# Fitting a nanobody to a charged strand edge on EngB

A protein surface that mixes opposite charges, exposed backbone and greasy side chains is an awkward thing to bind. Charges and backbone groups are already comfortable in water, so a binder must replace the partners it displaces while also covering the hydrophobic patches. This site on EngB, a probable bacterial GTP-binding protein, poses that problem across a stretch of β-strand and its neighboring loops.

All structures and binding effects here are model predictions, not experimental findings.

The target sequence: MIIKDVEFIKSATKPSEYTEPLFLEVAFAGRSNVGKSSLINTLINRKSLVKTSSKPGCTQLINFFLLNGNLSLVDLPGYGYAKVSKKIRAQWGPMIERYLTVRETLRAIVLLIDMRREPQREELDLINWFTAHAIPYRIVLTKADKLSKTKQQKNISAIAKGLGMEQDRLIAFSSKTRLGRDRLWQELDTMLNP

The starting binder, a 124-residue nanobody: QVQLVESGGSLVQPGGSLRLSCAASGRTSSITVMGWFRQAPGKEREFVAAISMSNGDTNYADSAKGRFTLSRDNTKNTVYLQMNSLKPDDTAVYYCAALARSGDSPYSPHEMYWGQGTQVTVSS

Structure prediction before any mutation:
């Protein structure tokens, strides 16, 4: 993927605020602090266009970006904030469900899981949801640079077992070293151009 | 503030060709994408083609591929839709659209602007 330009388009909380469905679209999902903003910035060759952190208690937003004037990138709000109210946590599920249900231009989802952690119920529920709605997805294991190569392989194997899938379905990624960036773009190109 | 003026809509015979123009004015440096939509009587508005104003990359609806070509003239902030091999099913009002930043910040949200439309009629 050659990055020519990238623009922030808008933020949304509900379907009436989404961008016009002009372009094929890729969405990014993951637990808060999994490194989602850093991954997206690495993919698009930017340091900070996508915000790399969010404050607990802030309104949950879906952020739309346009890459090369022809590919929509969507930064979904993170889940699992430990310091947010029950009201805010309860808003995340329905918000994401509405996006996944109504967004006709959505072609692929990238689900981020911290390589150092085992998948939890939220990740399993999301994968089941993607499967039930026939939405293509890829799993990216973030923060690979925090582990030795030996520990990376061990954790990849454990996560694959926990998800019930083959290890080659998982992409090791590091925003620091750019490990996995080119492979992730290759996989996305496949899902956008089947 | 972006204003869009379409021109070139006409009556043509099946198999004919037509070129639509859309001239943008106002805050044209804020425009990131320009394109065309169309609406036939009793139908919803549908996407036809779009072009990136920064790099010239184009995207076409399946119904337009191979027959329509979208191009731009950066010196006049004008885009053109060349329509060849026209069919009666292409009969519609064609709307120019622009996606533009609403402010000067790179974090300003974009808004969609629409022209008034130009009628294309394909019949014998």
């Amino acid at each position: 993927m050659i990055i020519k330009d990238v623009e922030f388009i808008k933020s949304a909380t509900k379907p009436s605020e989404y961008t016009e469905p002009l372009f094929l679209e890729v969405a990014f999902a993951g637990r808060s602090n999994v490194g989602k903003s850093s991954l997206i910035n690495t993919l698009i060759n930017r340091k900070s266009l996508v915000k790399t952190s969010s404050k607990p208690g802030c309104t949950q937003l879906i952020n739309f970006f346009l890459l090369n004037g022809n590919l929509s990138l969507v930064d979904l709000p993170g889940y699992g904030y430990a310091k947010v109210s029950k009201k805010i946590r309860a808003q995340w599920g329905p918000m994401i469900e509405r996006y996944l249900t109504v967004r006709e231009t959505l072609r692929a989802i990238v689900l981020l899981i911290d390589m150092r952690r085992e998948p939890q119920r939220e990740e399993l529920d999301l994968i089941n949801w993607f499967t039930a709605h026939a939405i293509p997805y890829r799993i990216v294991l973030t923060k690979a640079d925090k582990l030795s190569k030996t520990k990376q392989q061990k954790n990849i194997s454990a996560i694959a077992k926990g998800l019930g899938m083959e290890q080659d379905r998982l992409i090791a990624f590091s925003s620091k070293t750019r490990l996995g960036r080119d492979r992730l773009w290759q996989e996305l190109d496949t899902m956008l151009n089947p | 503030q972006v204003q869009l003026v379409e021109s070139g809509g006409s009556l043509v015979q099946p198999g004919g060709s037509l070129r639509l123009s859309c001239a943008a004015s106002g805050r044209t440096s804020s425009i990131t994408v320009m394109g065309w939509f169309r609406q036939a009587p009793g139908k919803e508005r549908e996407f036809v083609a779009a072009i990136s104003m920064s790099n010239g990359d184009t995207n076409y609806a399946d119904s337009a591929k191979g027959r329509f070509t979208l191009s731009r003239d950066n010196t006049k902030n004008t885009v053109y839709l060349q329509m060849n091999s026209l069919k009666p099913d292409d009969t519609a009002v064609y709307y120019c659209a622009a996606l533009a930043r609403s402010g000067d910040s790179p974090y300003s949200p974009h808004e969609m602007y629409w022209g008034q439309g130009t009628q294309v009629t394909v019949s014998s």

Residues are numbered sequentially along each chain, without an antibody numbering scheme. The target offers a strand running through E7, F8, I9 and K10, the charged loop residues K4 and D5, a hydrophobic patch at L22 and F23, and loops around S48 and N68. The nanobody's CDR2 faces K4, D5 and N68, while its CDR3 lies along the strand and reaches S48. A script chooses the mutations, and each mutant is made from and compared with the baseline, the best design so far.

## P106N

Relative to the baseline, P106N leaves the predicted association with the target about the same. Proline in this CDR3 position only grazes target F8, and asparagine does likewise. The loop apparently manages without the rigid ring, but the amide finds nothing new to do. The baseline stays.

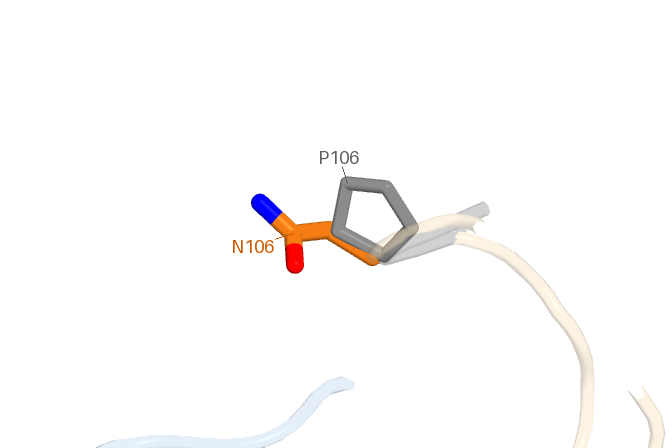
P106N, with no target residue near enough to draw; close-ups show old side chains in gray, new ones in orange and target residues in blue. Only one of the repeated predictions is pictured each time, with dashes for its possible hydrogen bonds; the text goes by what most predictions agree on, which may be fewer bonds.

## Y107F/S108R

After Y107F/S108R, the predicted affinity is much lower. In CDR3, Y107 hydrogen-bonds to the backbone of target S48 and rests against L49 and K51, while S108 skims F8 and I9. Phenylalanine removes a hydroxyl, and arginine adds bulk and charge beside the strand. The mutant has no reliable modelled pose, and either change could be responsible.

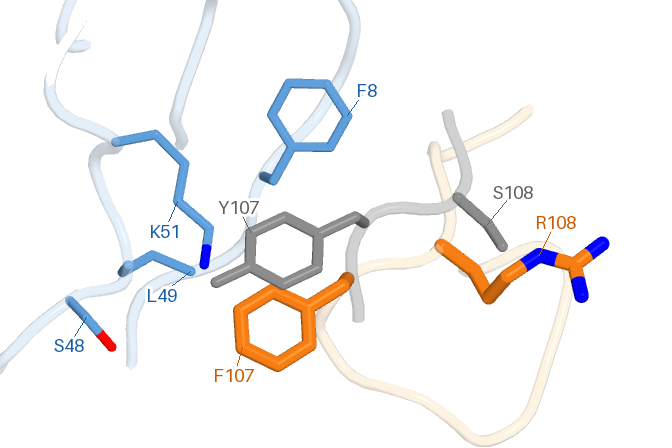
Y107F/S108R beside target F8, S48, L49 and K51.

## A50S/R101Y

With A50S/R101Y, the binder is expected to grip the target far worse. A50 in CDR2 sits against target F23, and R101 in CDR3 forms a salt bridge with target E7. The mutations put a polar group by a hydrophobic ring and remove an acid's positive partner. Both are plausible costs, though the model cannot place this mutant with confidence.

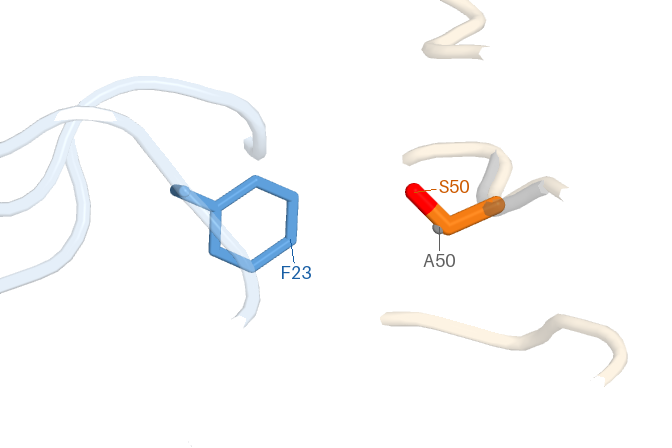
A50S near target F23, with the mutant laid onto the baseline's pose.

## Y107I/H110W

Against the baseline, Y107I/H110W likely loses on binding by a wide margin. H110 in CDR3 hydrogen-bonds to the backbone of target F8, leans on I9 and pairs with it backbone to backbone. Tryptophan may be too large for that arrangement, while isoleucine gives up the reach and hydroxyl of Y107. No convincing pose emerges, and the two effects cannot be separated.

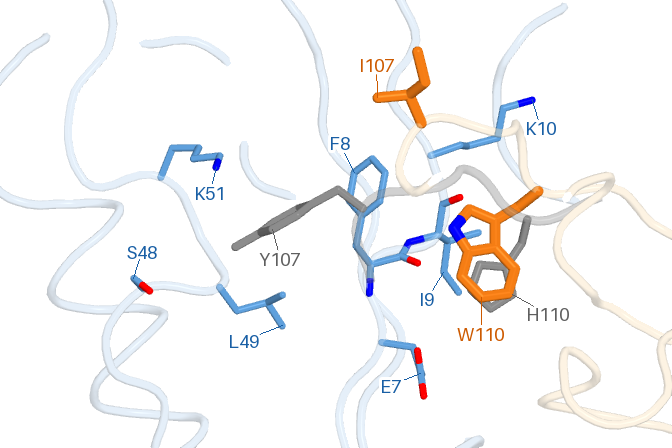
Y107I/H110W overlaid on the baseline's pose, near target E7 through K10, S48, L49 and K51.

## D57G/R101G

D57G/R101G weakens the predicted association relative to the baseline. D57 in CDR2 pairs with target K4, and R101 with target E7. Glycine can maintain neither salt bridge and also loosens the backbone. The mutant's placement is uncertain, so this does not establish that both charges are needed.

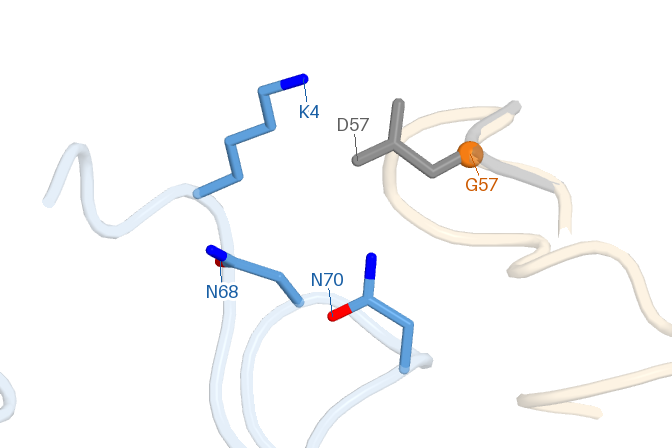
D57G near target K4, N68 and N70, superimposed on the baseline's pose.

## S108G/P109D

After S108G/P109D, the computed affinity is much lower. S108 makes little contact, but its CDR3 neighbor P109 lies against target K10. Aspartate might seem a natural partner for lysine, yet no dependable pose results. One possibility is that adding glycine while removing proline leaves the loop too flexible just before H110.

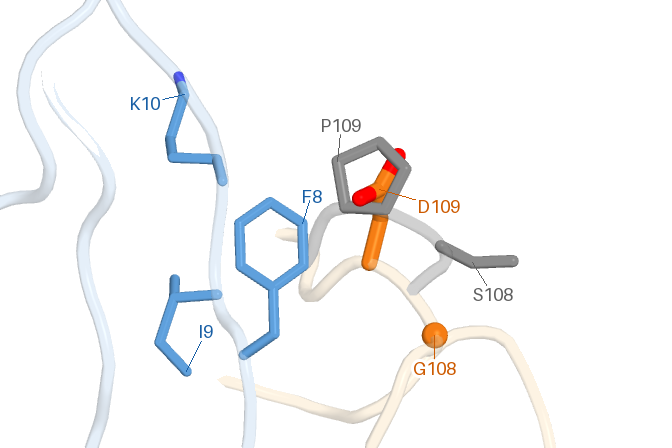
S108G/P109D alongside target F8, I9 and K10.

## N55S/Y107G

With N55S/Y107G, the modelled grip is worse. N55 in CDR2 touches target K4 and hydrogen-bonds to D5 and the backbone of N68. Serine shortens that polar side chain, while glycine removes the whole ring that Y107 lays against target L49 and K51. With separate parts of the interface changed and no trustworthy pose, the loss cannot be assigned to either.

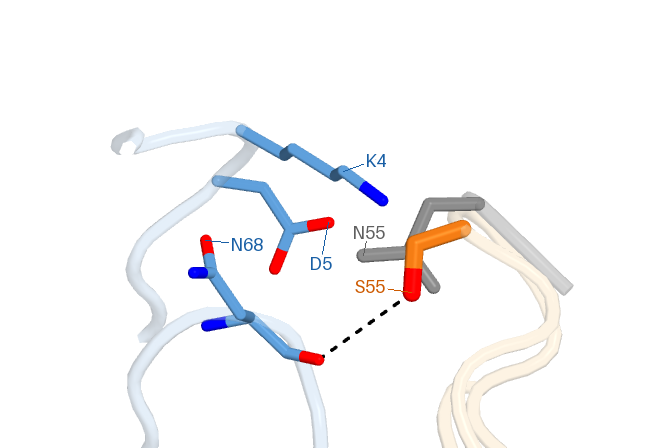
N55S beside target K4, D5 and N68.

## S52R/L99N

S52R/L99N likely loses heavily to the baseline on binding. S52 in CDR2 only brushes target D5, N68 and G69, and L99 in CDR3 lies at the fringe of target I9 and L66. Light contact need not mean spare room: arginine may crowd the first spot, and asparagine brings polarity to the greasy second one. The model finds no firm pose to test either idea.

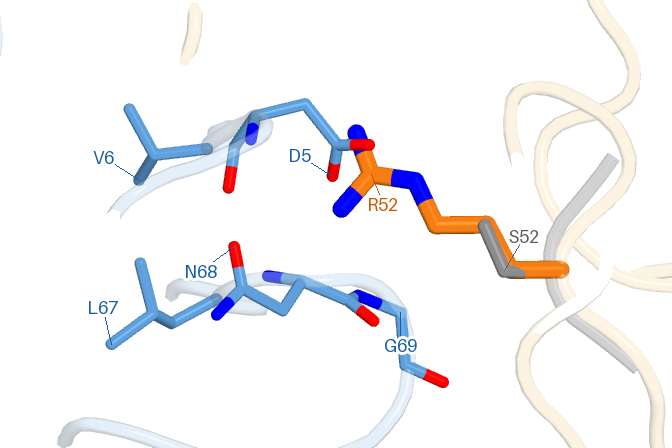
S52R laid onto the baseline's pose, near target D5, V6, L67, N68 and G69.

## P106G/Y107Q

Relative to the baseline, P106G/Y107Q weakens the modelled association. P106 has little contact with target F8 to lose, but glycine may slacken CDR3 just as glutamine replaces the ring facing target L49 and K51. This remains a guess, since the mutant does not settle into a credible pose. The starting design is still the baseline.

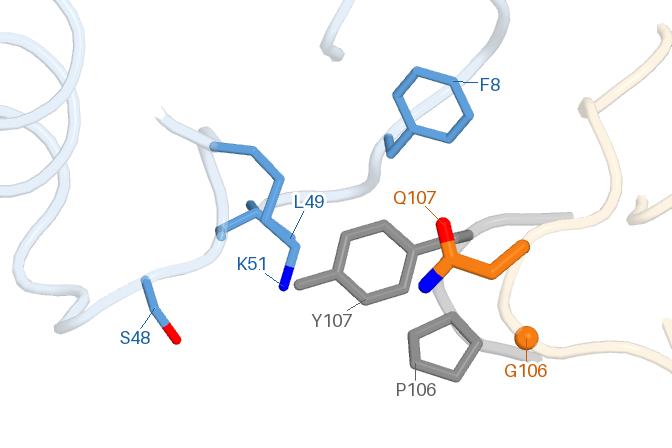
P106G/Y107Q near target F8, S48, L49 and K51.

## N55Y

After N55Y, the predicted affinity is much higher. Asparagine's hydrogen bonds to target D5 and N68 give way to a tyrosine that packs against K4, D5 and N68. A broad ring can cover the carbon-rich parts of even very polar residues, which may explain the gain.

The rest of the interface adjusts too. Framework R45 gains a salt bridge with target E20, and D57 now touches and hydrogen-bonds to target N70. Meanwhile, T32 in CDR1 leaves target E7, and S54 in CDR2 loses its hydrogen bond to target D5. N55Y joins the baseline.

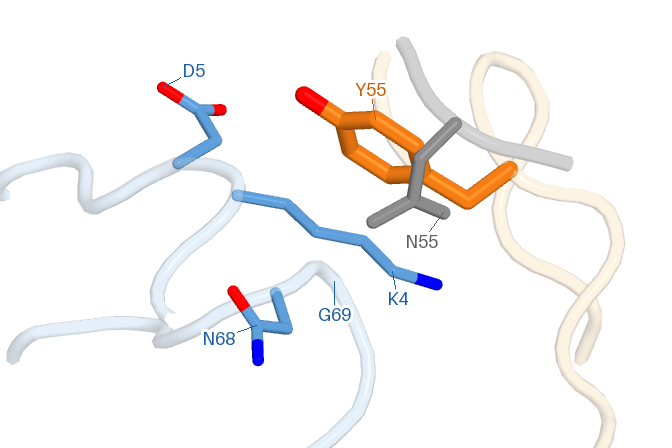
N55Y beside target K4, D5, N68 and G69.

## L99F

With L99F, the binder is predicted to grip far worse. In the current baseline, L99 nestles against target I9. Phenylalanine is also hydrophobic, but it is larger and flatter, and the mutant has no reliable pose. Because this mutation comes alone, it suggests that shape matters here as well as greasiness.

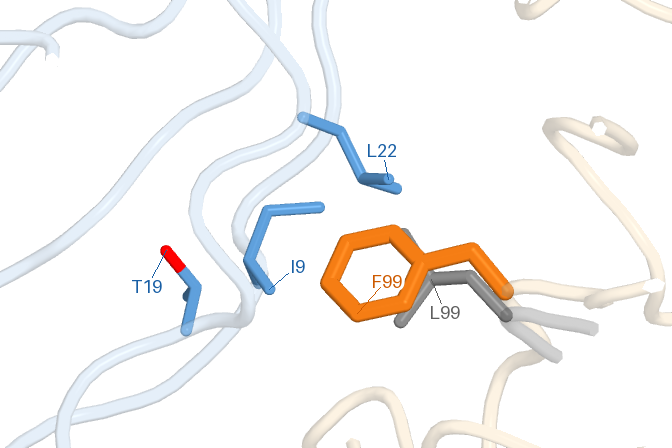
L99F near target I9, T19 and L22.

## R101K

Against the baseline, R101K likely ties on binding. Lysine keeps the salt bridge with target E7, although the binder's P109 slips away from target K10. Either positive side chain appears to serve, and the baseline keeps arginine.

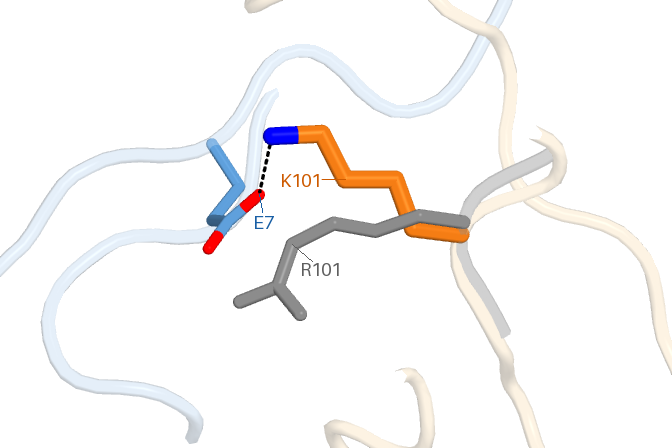
R101K facing target E7.

## H110D

H110D sharply weakens the predicted association relative to the baseline. By now H110 packs against target E7 and I9 and hydrogen-bonds to E7, besides its links to the F8 and I9 backbone. Aspartate removes the ring and would put a negative charge beside E7. The model cannot dock the mutant confidently, but lost packing and repulsion are both reasonable explanations.

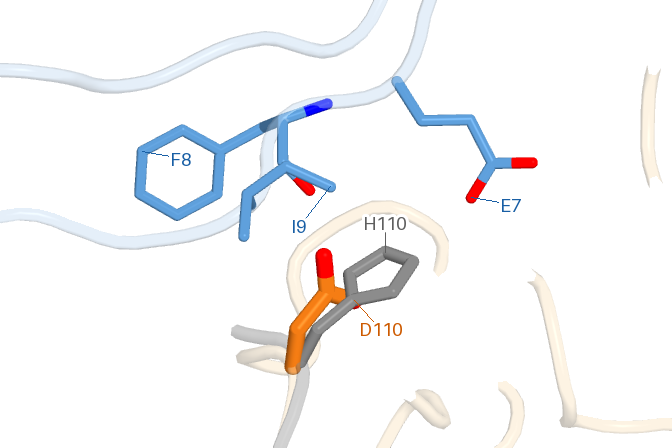
H110D overlaid on the baseline's pose, next to target E7, F8 and I9.

## S52G

After S52G, the expected affinity is higher. Serine presses against target G69 in the baseline, whereas glycine only grazes G69 and F23. Elsewhere, V33 in CDR1 gains packing with target L22, and Y55 gains a hydrogen bond to target D5. Removing the side chain may let neighboring residues seat better. S52G is carried forward alongside N55Y.

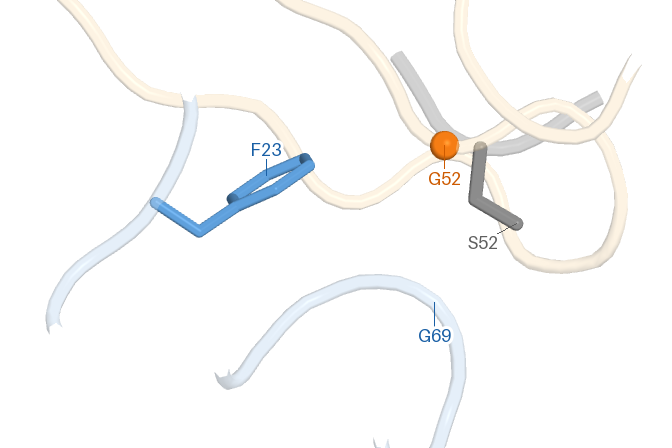
S52G near target F23 and G69.

## A50P/P106V

With A50P/P106V, the computed grip is far worse. Position 50 switches its contact from target L22 to F23, and V106 hardly reaches target F8. Y107 gains a hydrogen bond to the backbone of target L49, but V33 loses target L22, and Y55 loses its hydrogen bond to target D5 and its packing on N68. Proline may distort the base of CDR2, though valine's share of the loss is unknown.

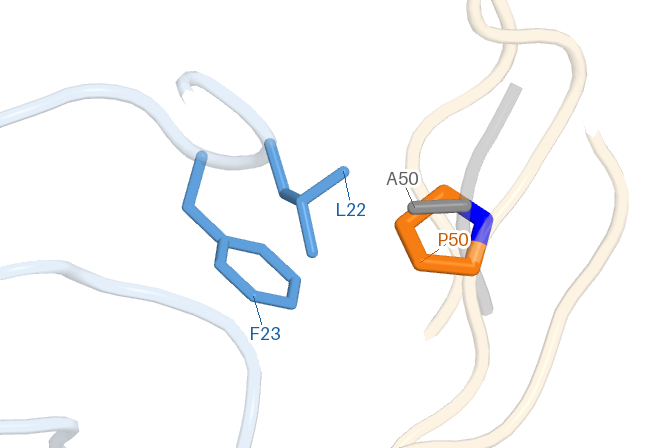
A50P beside target L22 and F23.

## Y107K

Y107K likely ties with the baseline on binding. Tyrosine hydrogen-bonds to target K51 and the S48 backbone and packs against L49 and K51. Lysine keeps none of this and sits near the like charge of K51, so the contacts do not explain the tie. The result cautions against blaming position 107 for the earlier double mutants' losses. Tyrosine stays.

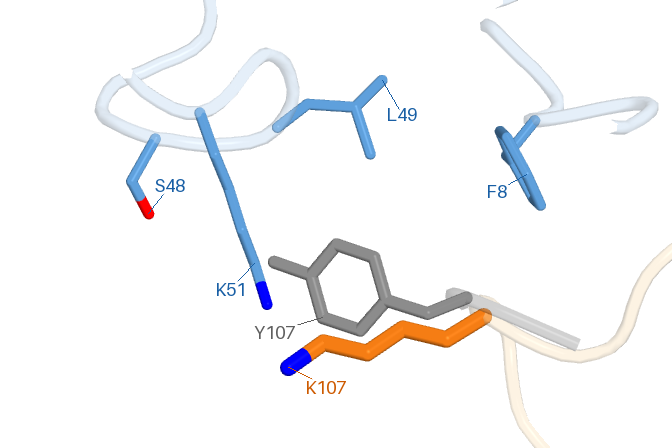
Y107K near target F8, S48, L49 and K51.

## S54K/P106R

Relative to the baseline, S54K/P106R strengthens the predicted association. Where proline only skimmed target F8 and L49, R106 hydrogen-bonds to S48 and lies along L49, using both its polar tip and its long carbon stem. K54, like the serine before it, scarcely touches target D5, and Y55 loses its hydrogen bond to that residue. Arginine makes the visible additions, but lysine's charge near an acid could help too. Both enter the baseline.

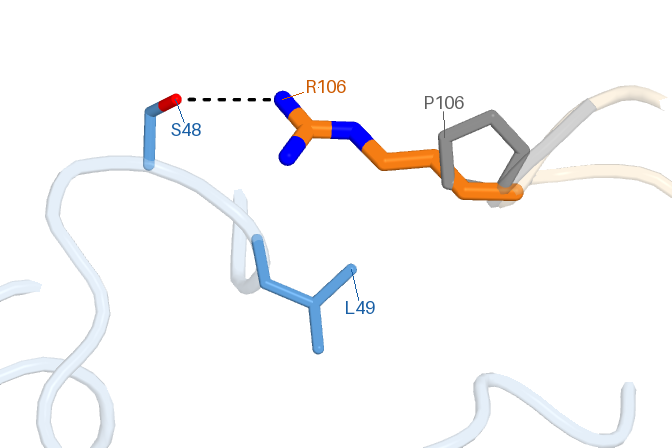
P106R beside target S48 and L49.

## Y55S/D57Y

After Y55S/D57Y, the modelled affinity is higher. In effect, the tyrosine moves along CDR2. S55 gives up packing on target D5 but still touches K4 and N68, and it hydrogen-bonds to the N68 backbone. Y57 trades aspartate's hydrogen bond to target N70 for packing across K4, N68 and N70.

Elsewhere, T32 regains target E7, V33 exchanges target L22 for G69, and K54 settles against target D5. Framework F37 and R45 lose their contacts with target E20. The ring at 57 may take over the covering role of the ring at 55, but neither mutation is tested alone here. Both are kept.

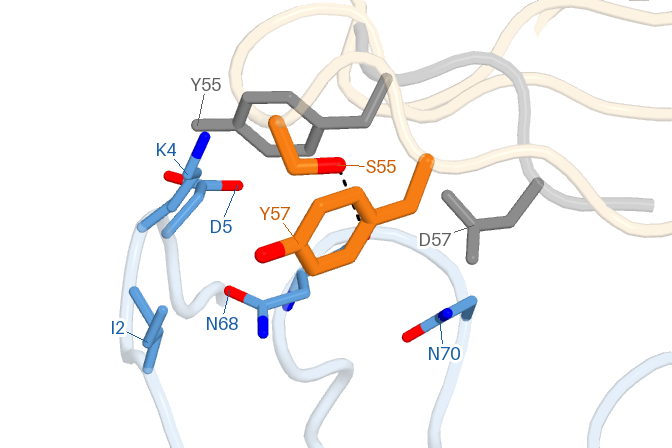
Y55S/D57Y among target I2, K4, D5, N68 and N70.

## The resulting design

The best design overall carries S52G/S54K/N55S/D57Y/P106R relative to the start. It is predicted to bind far better than the starting nanobody, and its interface is modelled with confidence.

Its sequence: QVQLVESGGSLVQPGGSLRLSCAASGRTSSITVMGWFRQAPGKEREFVAAIGMKSGYTNYADSAKGRFTLSRDNTKNTVYLQMNSLKPDDTAVYYCAALARSGDSRYSPHEMYWGQGTQVTVSS

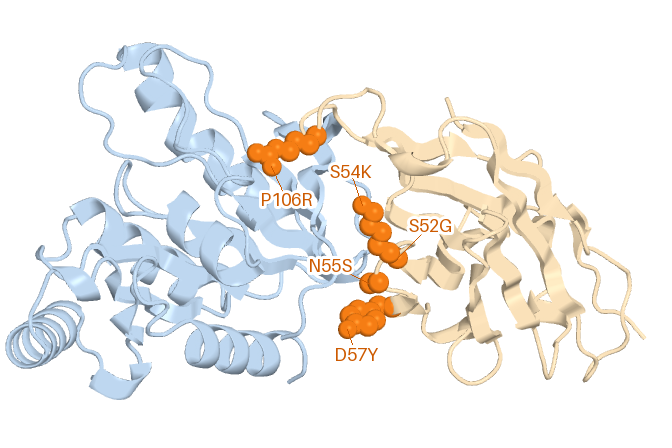
The final complex, with the target in pale blue, the binder in pale orange and side chains that differ from the start as orange spheres.

## What this target wants from a binder

Along the target's strand, the predictions favor histidine at binder position 110, packing on E7 and I9 and bonding to the F8 and I9 backbone, with leucine kept at 99. The target's acids suit positive partners: arginine or lysine at 101 for E7, and K54, which forms salt bridges with D5 and E7 in the final model.

In CDR2, the predictions favor glycine at 52 and a tyrosine covering target K4 and N68, either at 55 or, better, at 57 with serine at 55. The target's L22 and F23 patch is covered by the binder's V33 and framework F37 and F47. At the S48 loop, R106 supplies hydrogen bonding and packing, and came in as part of a favorable pair. Y107 does similar work, yet lysine there is predicted to do about as well.

The clearest things to avoid are aspartate at 110 and phenylalanine at 99, each a large predicted loss on its own. Removing the charge at 101, changing A50, adding bulk at 52 and altering S108 or P109 also look risky, though each was tried only alongside another mutation.